# Designing a helical minibinder against a polyketide cyclase

The starting design is a 64-residue minibinder with three helices, modelled against a polyketide cyclase from Cellulomonadaceae. Every structure and binding outcome here is computed, not measured.

Target sequence: MATTTRAARTAVDITFTLDAAPERVFPLLCPVVEYDWIPDWRCTMVHSTSGVAELGCVFLREGETWITTRYEPPTRIDYAIFVPGGSVGMLEFTLTPVGAGTRVDLASTTTATRPGAPAHGTEQERRALWDLRRRQLEHYLRTGTMLPA

Starting design: MTRKEFIEKAQSDIVNEIIENYKNDIEMLEEIYEDWKEEAKGKPIFQIFVNIFKKALEEVKKQH

Folding the sequences together gives this model.
Amino acid sequence: MATTTRAARTAVDITFTLDAAPERVFPLLCPVVEYDWIPDWRCTMVHSTSGVAELGCVFLREGETWITTRYEPPTRIDYAIFVPGGSVGMLEFTLTPVGAGTRVDLASTTTATRPGAPAHGTEQERRALWDLRRRQLEHYLRTGTMLPA
Amino acid sequence: MTRKEFIEKAQSDIVNEIIENYKNDIEMLEEIYEDWKEEAKGKPIFQIFVNIFKKALEEVKKQH
Repeated sequence: MATTTRAARTAVDITFTLDAAPERVFPLLCPVVEYDWIPDWRCTMVHSTSGVAELGCVFLREGETWITTRYEPPTRIDYAIFVPGGSVGMLEFTLTPVGAGTRVDLASTTTATRPGAPAHGTEQERRALWDLRRRQLEHYLRTGTMLPA
Repeated sequence: MTRKEFIEKAQSDIVNEIIENYKNDIEMLEEIYEDWKEEAKGKPIFQIFVNIFKKALEEVKKQH
């Protein structure tokens, strides 16, 4: 097997703005509100004292284990993600007020658990995914409905 | 299953997978571990990933 040093890791930083205050945006980045704006999002809250997102809550998504590692509404939510047969990584969100809207800064760092495979796709594929997510969020914030697939 | 048990199972499954997949590429595994150590200096919560790769690296080194 041919293995290159950087092929196993993907790290991207993405910034975009939304025309809604952080208090409206933040819940959309939390389980389980993603059901309302991401097609095919399915997760199971395994442990939450409050029954919703909170620091240290654990949920399962399609065999992935997600742990909320930072929870400071309405500005900060971070996840550690364990994907058996695929990767380990982190996903960090920072929401900053900008006028009546929100700047969303996200950082995604993942490492494949095997040599030679890109972790969760290329940088370009990760950016394309979050461009789709941005459009889905914009549509939902404007209309209260999911962007048609 | 408790929160602790879910986390421990996810970590153990990942560690075992890393050991199996990197048993013949210890240099890459060490580089990944060092990269996560550097990431964790500014973000202590990421020590979780440092520990996963450390455990895997230690086990692969024993088998060498």

Helix 1 lies across the target's strands, with Phe6, Ile7 and Ile14 on a largely hydrophobic surface, and reaches the target's Thr113–Pro115 loop through Glu17, Asn21 and Tyr22. Helix 2 sets Trp36 against target Gly89 and Thr111. Helix 3 covers target Phe82, Val88 and Met90. Each variant is built on, and compared with, the best design so far, called the incumbent.

## p.Phe6Met, p.Phe46Tyr and p.Phe49Ile

Does binding get worse or better with these three replacements?

Much better, the prediction says. Phe46 only rested on target Met90, whereas Tyr46 adds a hydroxyl and hydrogen-bonds to target Glu92 and Thr109. Ile49 trades target Ala80 and Phe82 for Met90, and Met6 keeps target Val46 but loses Leu60. The new hydrogen bonds are a plausible source of the gain, though no replacement is tested alone. This variant becomes the incumbent.

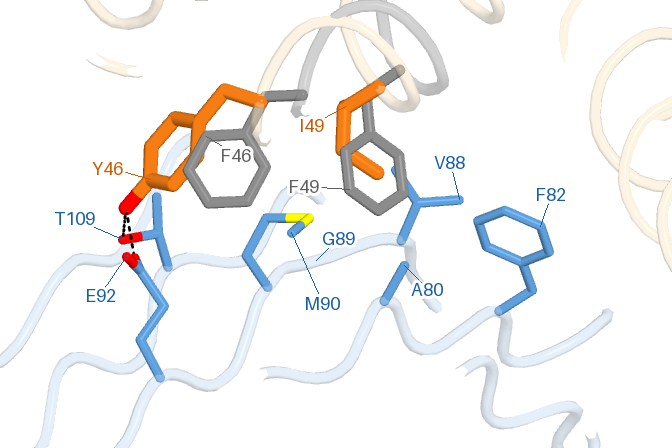
Binder p.Phe49Ile and p.Phe46Tyr near target Phe82, Met90, Glu92 and Thr109, with old side chains gray, new ones orange and target residues blue. Each close-up shows one of several predicted models, with close polar atoms joined by dashes; the text follows the consensus of the predictions, so the two can differ.

## p.Ile7Leu, p.Asn21Tyr and p.Phe53Val

Do these replacements leave binding unchanged?

No, predicted binding drops sharply. In the incumbent, Ile7 lies on target Val58 and Ile67, Asn21 hydrogen-bonds to the backbone of target Thr113, and Phe53 covers target Val88 and Thr111. The variant cannot be placed reliably on the target, so its contacts are unknown and the cause stays open. It is set aside.

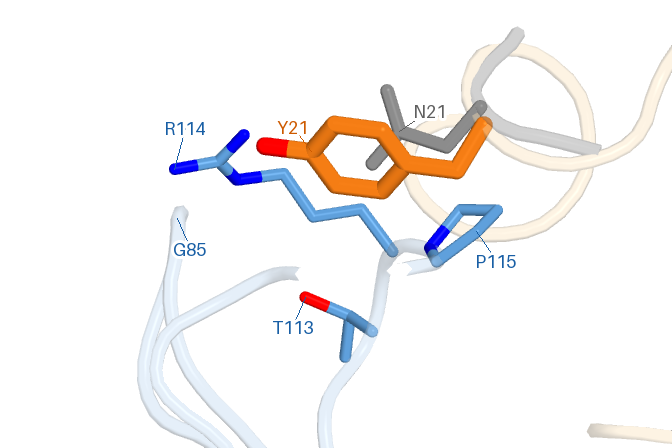
Binder p.Asn21Tyr beside target Thr113, Arg114 and Pro115, with the variant laid onto the earlier design's pose.

## p.Ala10Gly and p.Met28Ala

Is this pair harmful or helpful to the complex?

Very harmful in the model, so the incumbent stays. Ala10 fits against target Thr65 and Phe82, while Gly10 only grazes Thr65. Ala28 touches target Arg6 in place of Pro115. Glycine removes a packing methyl group and tends to destabilize helices, either of which could contribute.

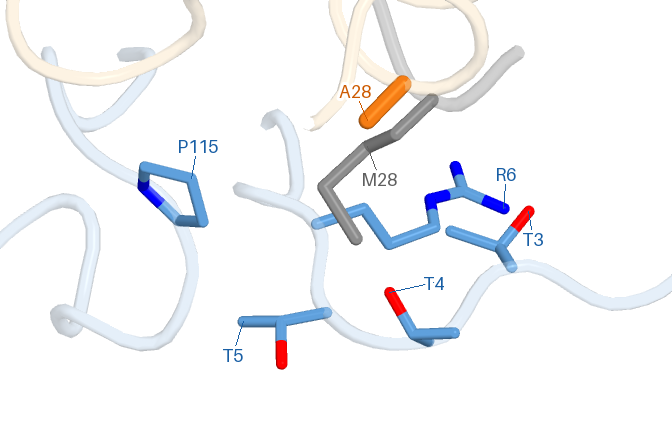
Binder p.Met28Ala with target Thr5, Arg6 and Pro115.

## p.Ile7Val, p.Tyr46Met, p.Ile52Val and p.Phe53Leu

Would these four replacements hurt how the binder sticks to the target?

Yes, they are predicted to hurt. Met46 cannot reproduce the tyrosine's hydrogen bonds to target Glu92 and Thr109. Val7 loses target Val58, and Leu53 has no lasting contact where phenylalanine reached target Val88 and Thr111. Val52 still meets target Phe82. Thinner packing and lost hydrogen bonds may share the blame, and nothing is carried forward.

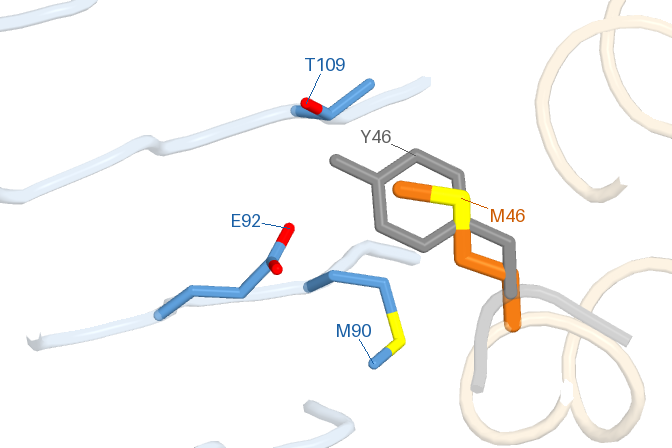
Binder p.Tyr46Met with target Met90, Glu92 and Thr109.

## p.Met28Glu and p.Ile45Ser

Is this variant expected to keep, gain or lose binding?

It is expected to gain a great deal. Ile45 lay against target Thr69 and Met90. The small, polar Ser45 hydrogen-bonds to target Asp78 and forms a backbone hydrogen bond with Thr69, suggesting that this edge of the sheet suits a polar partner. Glu28 only brushes the target, including the Pro115 that methionine rested on. Elsewhere, binder Tyr22 gains a hydrogen bond to the backbone of target Ala112. Both replacements enter the incumbent.

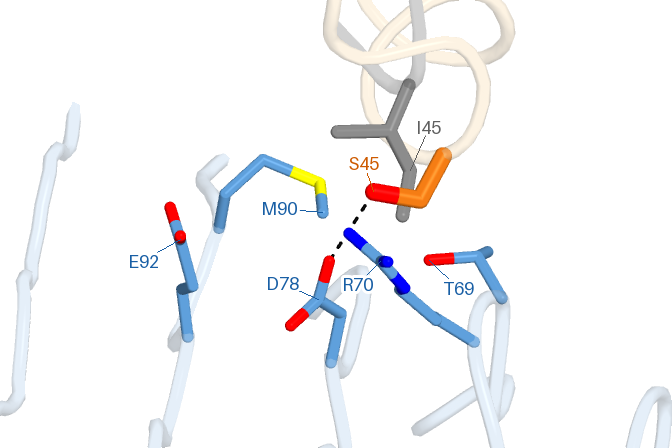
Binder p.Ile45Ser with target Thr69, Arg70 and Asp78.

## p.Glu17Asp, p.Asp25Ser, p.Glu39Ser and p.Lys43Tyr

Does the binder hold the target better or worse with this set?

Worse, most likely, by the computed result. The shorter Asp17 keeps its hydrogen bond to the backbone of target Gly85 but no longer reaches Thr113. Ser39 reduces a salt bridge with target Arg9 to a hydrogen bond, Tyr43 gives up the salt bridge with target Glu92, and Ser25 scarcely meets target Pro115. Several polar links weaken together, and the incumbent stands.

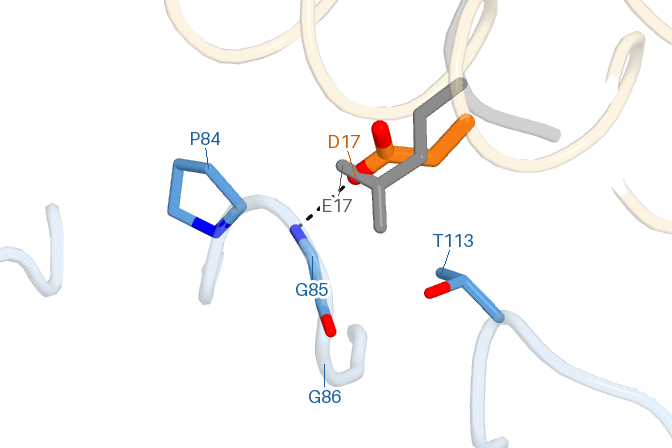
Binder p.Glu17Asp with target Gly85 and Thr113.

## p.Arg3Lys, p.Ser45Gln and p.Ile49His

Is binding left as it was by these changes?

No, it falls steeply in the prediction. Lys3 keeps the positive charge yet loses arginine's salt bridge with target Glu54. Gln45 still bonds to target Asp78, but the backbone hydrogen bond with Thr69 goes. His49 bonds to the backbone of target Gly89 while bringing a polar ring among Ala80, Val88 and Met90, where burying it may be costly. The variant is dropped.

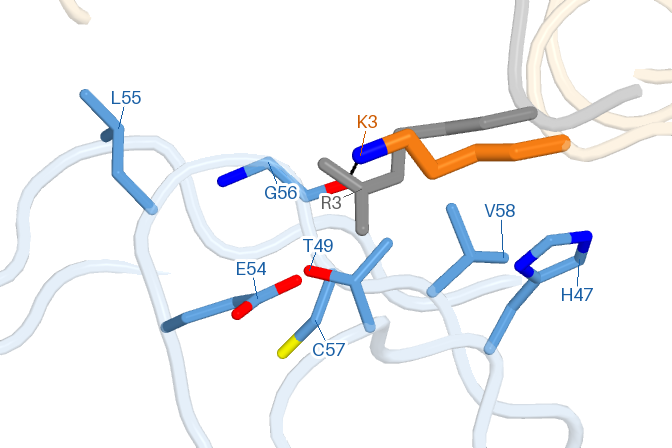
Binder p.Arg3Lys with target His47, Glu54 and Gly56.

## p.Glu17Gln and p.Lys43Phe

Are these two replacements helpful or harmful?

Strongly harmful, as modelled. Gln17 retains the bond to target Gly85 and touches Pro84, but loses Thr113. Phe43 finds no stable partner where lysine paired with target Glu92. The same links disappeared with Asp17 and Tyr43, which suggests that at least one matters, without showing which. The incumbent is unchanged.

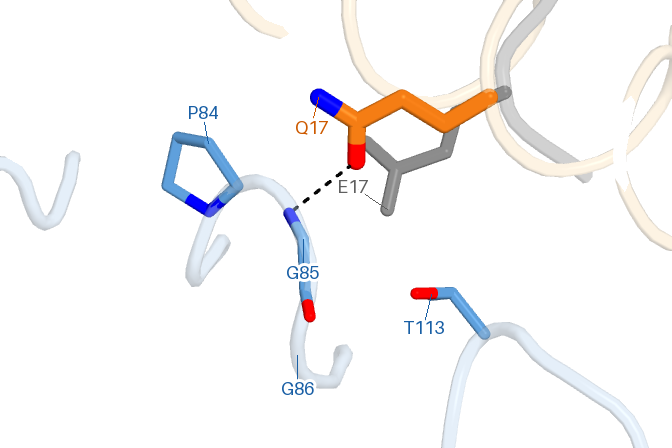
Binder p.Glu17Gln with target Pro84, Gly85 and Thr113.

## p.Met6Phe, p.Ala10Thr, p.Ile49Met and p.Ile52Val

Would this combination weaken the binder's grip?

No, it is predicted to help. Met6 met only target Val46, while the restored Phe6 also spreads over His47, Val58 and Leu60. Flexible Met49 keeps isoleucine's contacts with target Phe82, Val88 and Met90 and adds Ala80 and Gly89. Thr10 retains target Thr65 and Phe82, and Val52 draws back from Phe82. Fuller hydrophobic coverage probably explains the gain, and all four replacements pass into the new incumbent.

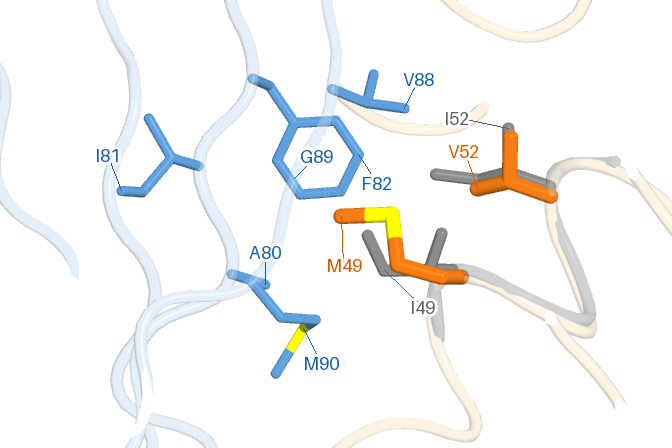
Binder p.Ile49Met and p.Ile52Val with target Ala80, Phe82, Val88 and Met90.

## p.Glu17Thr, p.Glu31Thr, p.Trp36Arg and p.Lys43His

Should we expect binding to be kept, gained or lost here?

A large loss is predicted, so the variant goes no further. Trp36 covers target Gly89, Met90, Thr109 and Thr111 and hydrogen-bonds to Thr111. Arg36 gives up most of that and puts a positive charge near target Arg9, which probably repels it. Thr17 loses both of glutamate's hydrogen bonds, and His43 hydrogen-bonds to target Glu92 in place of the salt bridge. Position 31 has little contact with either side chain.

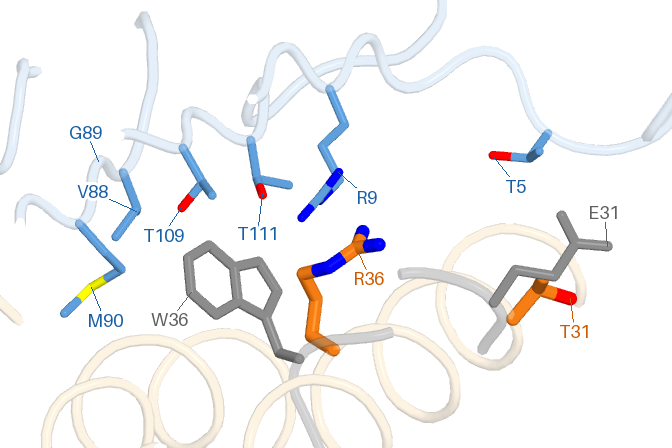
Binder p.Trp36Arg and p.Glu31Thr with target Thr5, Arg9, Met90 and Thr111.

## p.Ser45Tyr and p.Tyr46Met

Does binding get better or worse with this pair?

Worse, according to the model. Tyr45 hydrogen-bonds to target Arg70 but loses serine's bonds with Thr69 and Asp78. Met46 still lies against target Met90 and Glu92, with no hydroxyl to offer the carboxylate. Packing alone seems a poor substitute for those hydrogen bonds, and the incumbent keeps its place.

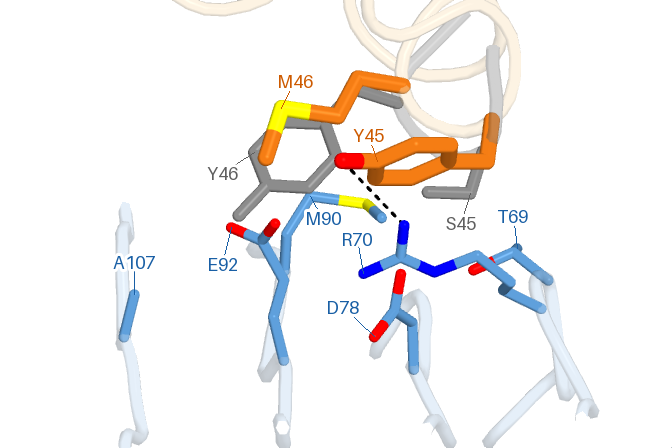
Binder p.Ser45Tyr and p.Tyr46Met with target Thr69, Arg70, Asp78 and Glu92.

## p.Tyr22Gln and p.Ile48Arg

Does binding stay the same after these replacements?

No, computed binding goes far down. Tyr22 lies along target Thr113, Arg114 and Pro115 and bonds to the backbone of Ala112, whereas Gln22 keeps only Pro115. Arg48 makes no persistent contact where isoleucine covered target Ala80 and Phe82, a nonpolar patch with little to offer a charge. Either loss could matter, and neither replacement is kept.

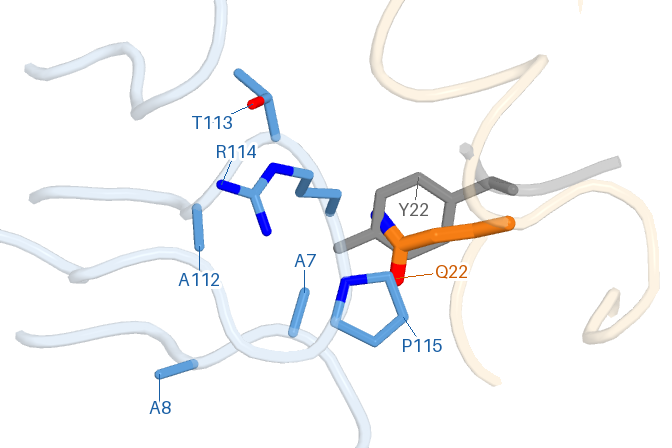
Binder p.Tyr22Gln with target Ala112, Thr113, Arg114 and Pro115.

## p.Ile18Val, p.Glu31Ala, p.Ile32Glu and p.Ser45Leu

Does this set harm or help the complex?

It is predicted to do considerable harm. Leu45 touches target Leu55 and Thr69 but lacks serine's hydrogen bonds, and binder Arg3 loses its links to target Thr49 and Glu54. Val18 still meets target Thr113, and Ala31 touches target Arg6. Glu32 gains salt bridges with target Arg6 and Arg9, but these apparently do not offset the losses. The incumbent remains.

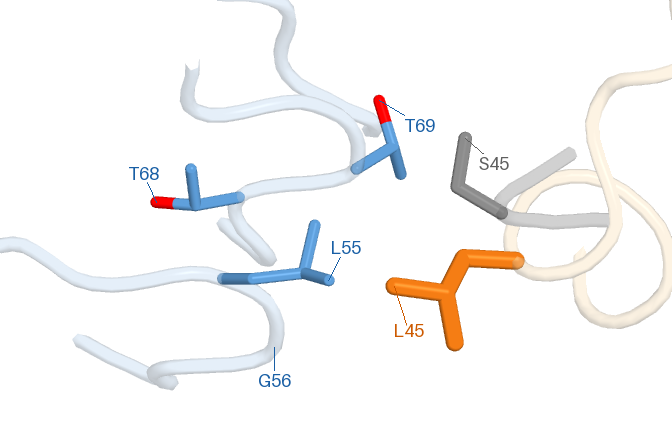
Binder p.Ser45Leu with target Leu55 and Thr69, the old binder laid onto the new pose.

## p.Asp25Trp, p.Glu28Asp, p.Glu31Asp and p.Tyr46Phe

Would these replacements hurt binding to the target?

Yes, badly, in the prediction. Without the hydroxyl, Phe46 keeps target Met90 but loses Glu92. Trp25 and Asp28 pick up target Thr5, and Asp31 only skims target Arg6. Elsewhere, binder Ile14 leaves target Val88 and Thr113. The result fits a role for the Tyr46 hydroxyl, though the accompanying changes prevent a firm assignment. The variant is discarded.

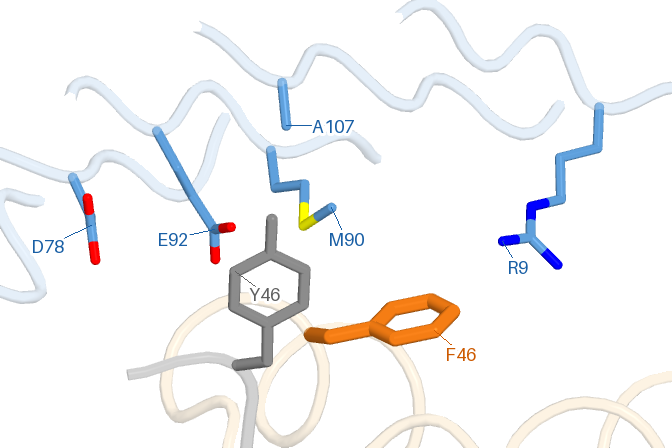
Binder p.Tyr46Phe with target Met90 and Glu92.

## p.Thr10Val, p.Ile14Ala, p.Asp25Lys and p.Glu28Met

Is this variant likely to keep, gain or lose binding?

It is predicted to keep about the same binding, which leaves the incumbent in place. Val10, shaped much like threonine, holds target Thr65 and Phe82. Lys25 stays on target Pro115, while Met28 moves from there to Thr4. Ala14 keeps target Phe82 but loses Val88 and Thr113, and the contacts do not explain why this is tolerated.

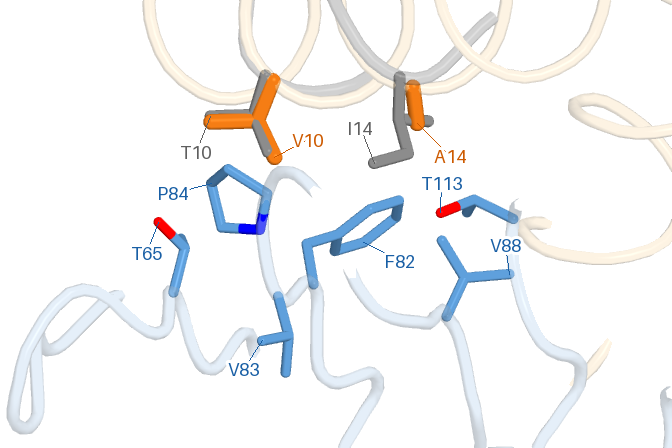
Binder p.Ile14Ala and p.Thr10Val with target Thr65, Phe82, Val88 and Thr113.

## p.Arg3Gln and p.Asp35Glu

Do these two replacements make binding worse or better?

Most likely neither, as computed, and they are not adopted. Gln3 loses arginine's links to target Thr49 and Glu54, but keeps the bond to the Gly56 backbone and adds a backbone hydrogen bond with His47. Glu35 moves its salt bridge from target Arg6 to Arg9. The Glu54 salt bridge therefore looks dispensable, at least in this combination.

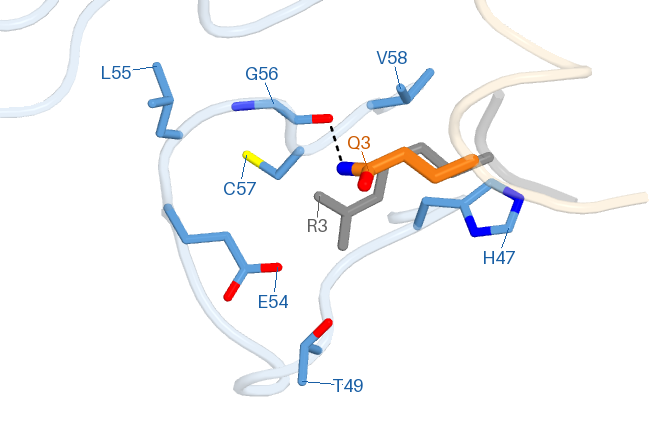
Binder p.Arg3Gln with target His47, Thr49, Glu54 and Gly56.

## The resulting design

The best design overall is the incumbent formed by p.Met6Phe, p.Ala10Thr, p.Ile49Met and p.Ile52Val. It is predicted to bind far better than the start, with a confidently modelled interface. Its net changes are p.Ala10Thr, p.Met28Glu, p.Ile45Ser, p.Phe46Tyr, p.Phe49Met and p.Ile52Val.

Final sequence: MTRKEFIEKTQSDIVNEIIENYKNDIEELEEIYEDWKEEAKGKPSYQIMVNVFKKALEEVKKQH

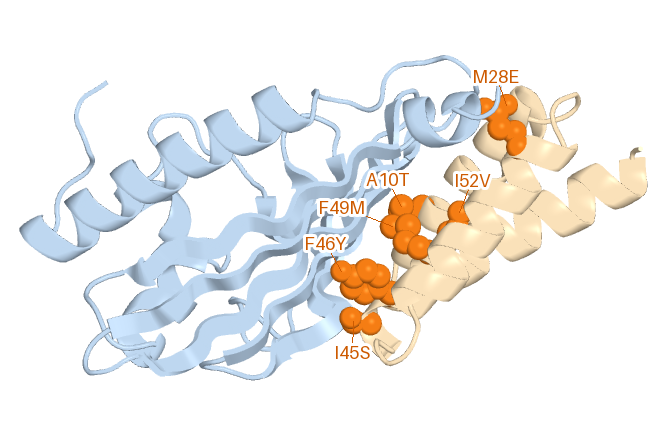
The whole final complex, with the target pale blue, the binder pale orange and side chains that differ from the start as orange spheres.

## What this target wants from a binder

The predictions favor broad hydrophobic coverage of the target's strands, ringed by well-placed polar groups. Since replacements always came in groups, each positional preference is an inference.

In the favored core, binder Phe6 and Ile7 cover the area around target Val58. Ile48, Met49 and Phe53 lie across target Ala80, Phe82 and Val88, with Trp36 on target Met90 and Thr111. Binder position 10 suits a compact side chain such as threonine or valine.

At the rim, the models prefer a small hydroxyl side chain, Ser45, by target Thr69 and Asp78, with Tyr46 and Lys43 facing target Glu92. Binder Glu17 bridges target Gly85 and Thr113, and Asn21 and Tyr22 hold the backbone around Thr113. Binder positions 3, 14, 25, 28 and 35 appear to allow some variation.

The predictions argue against glycine at binder position 10, larger residues at 45, removing the hydroxyl at 46 or the charges at 17 and 43, and placing arginine or histidine at the hydrophobic positions 36, 48 and 49.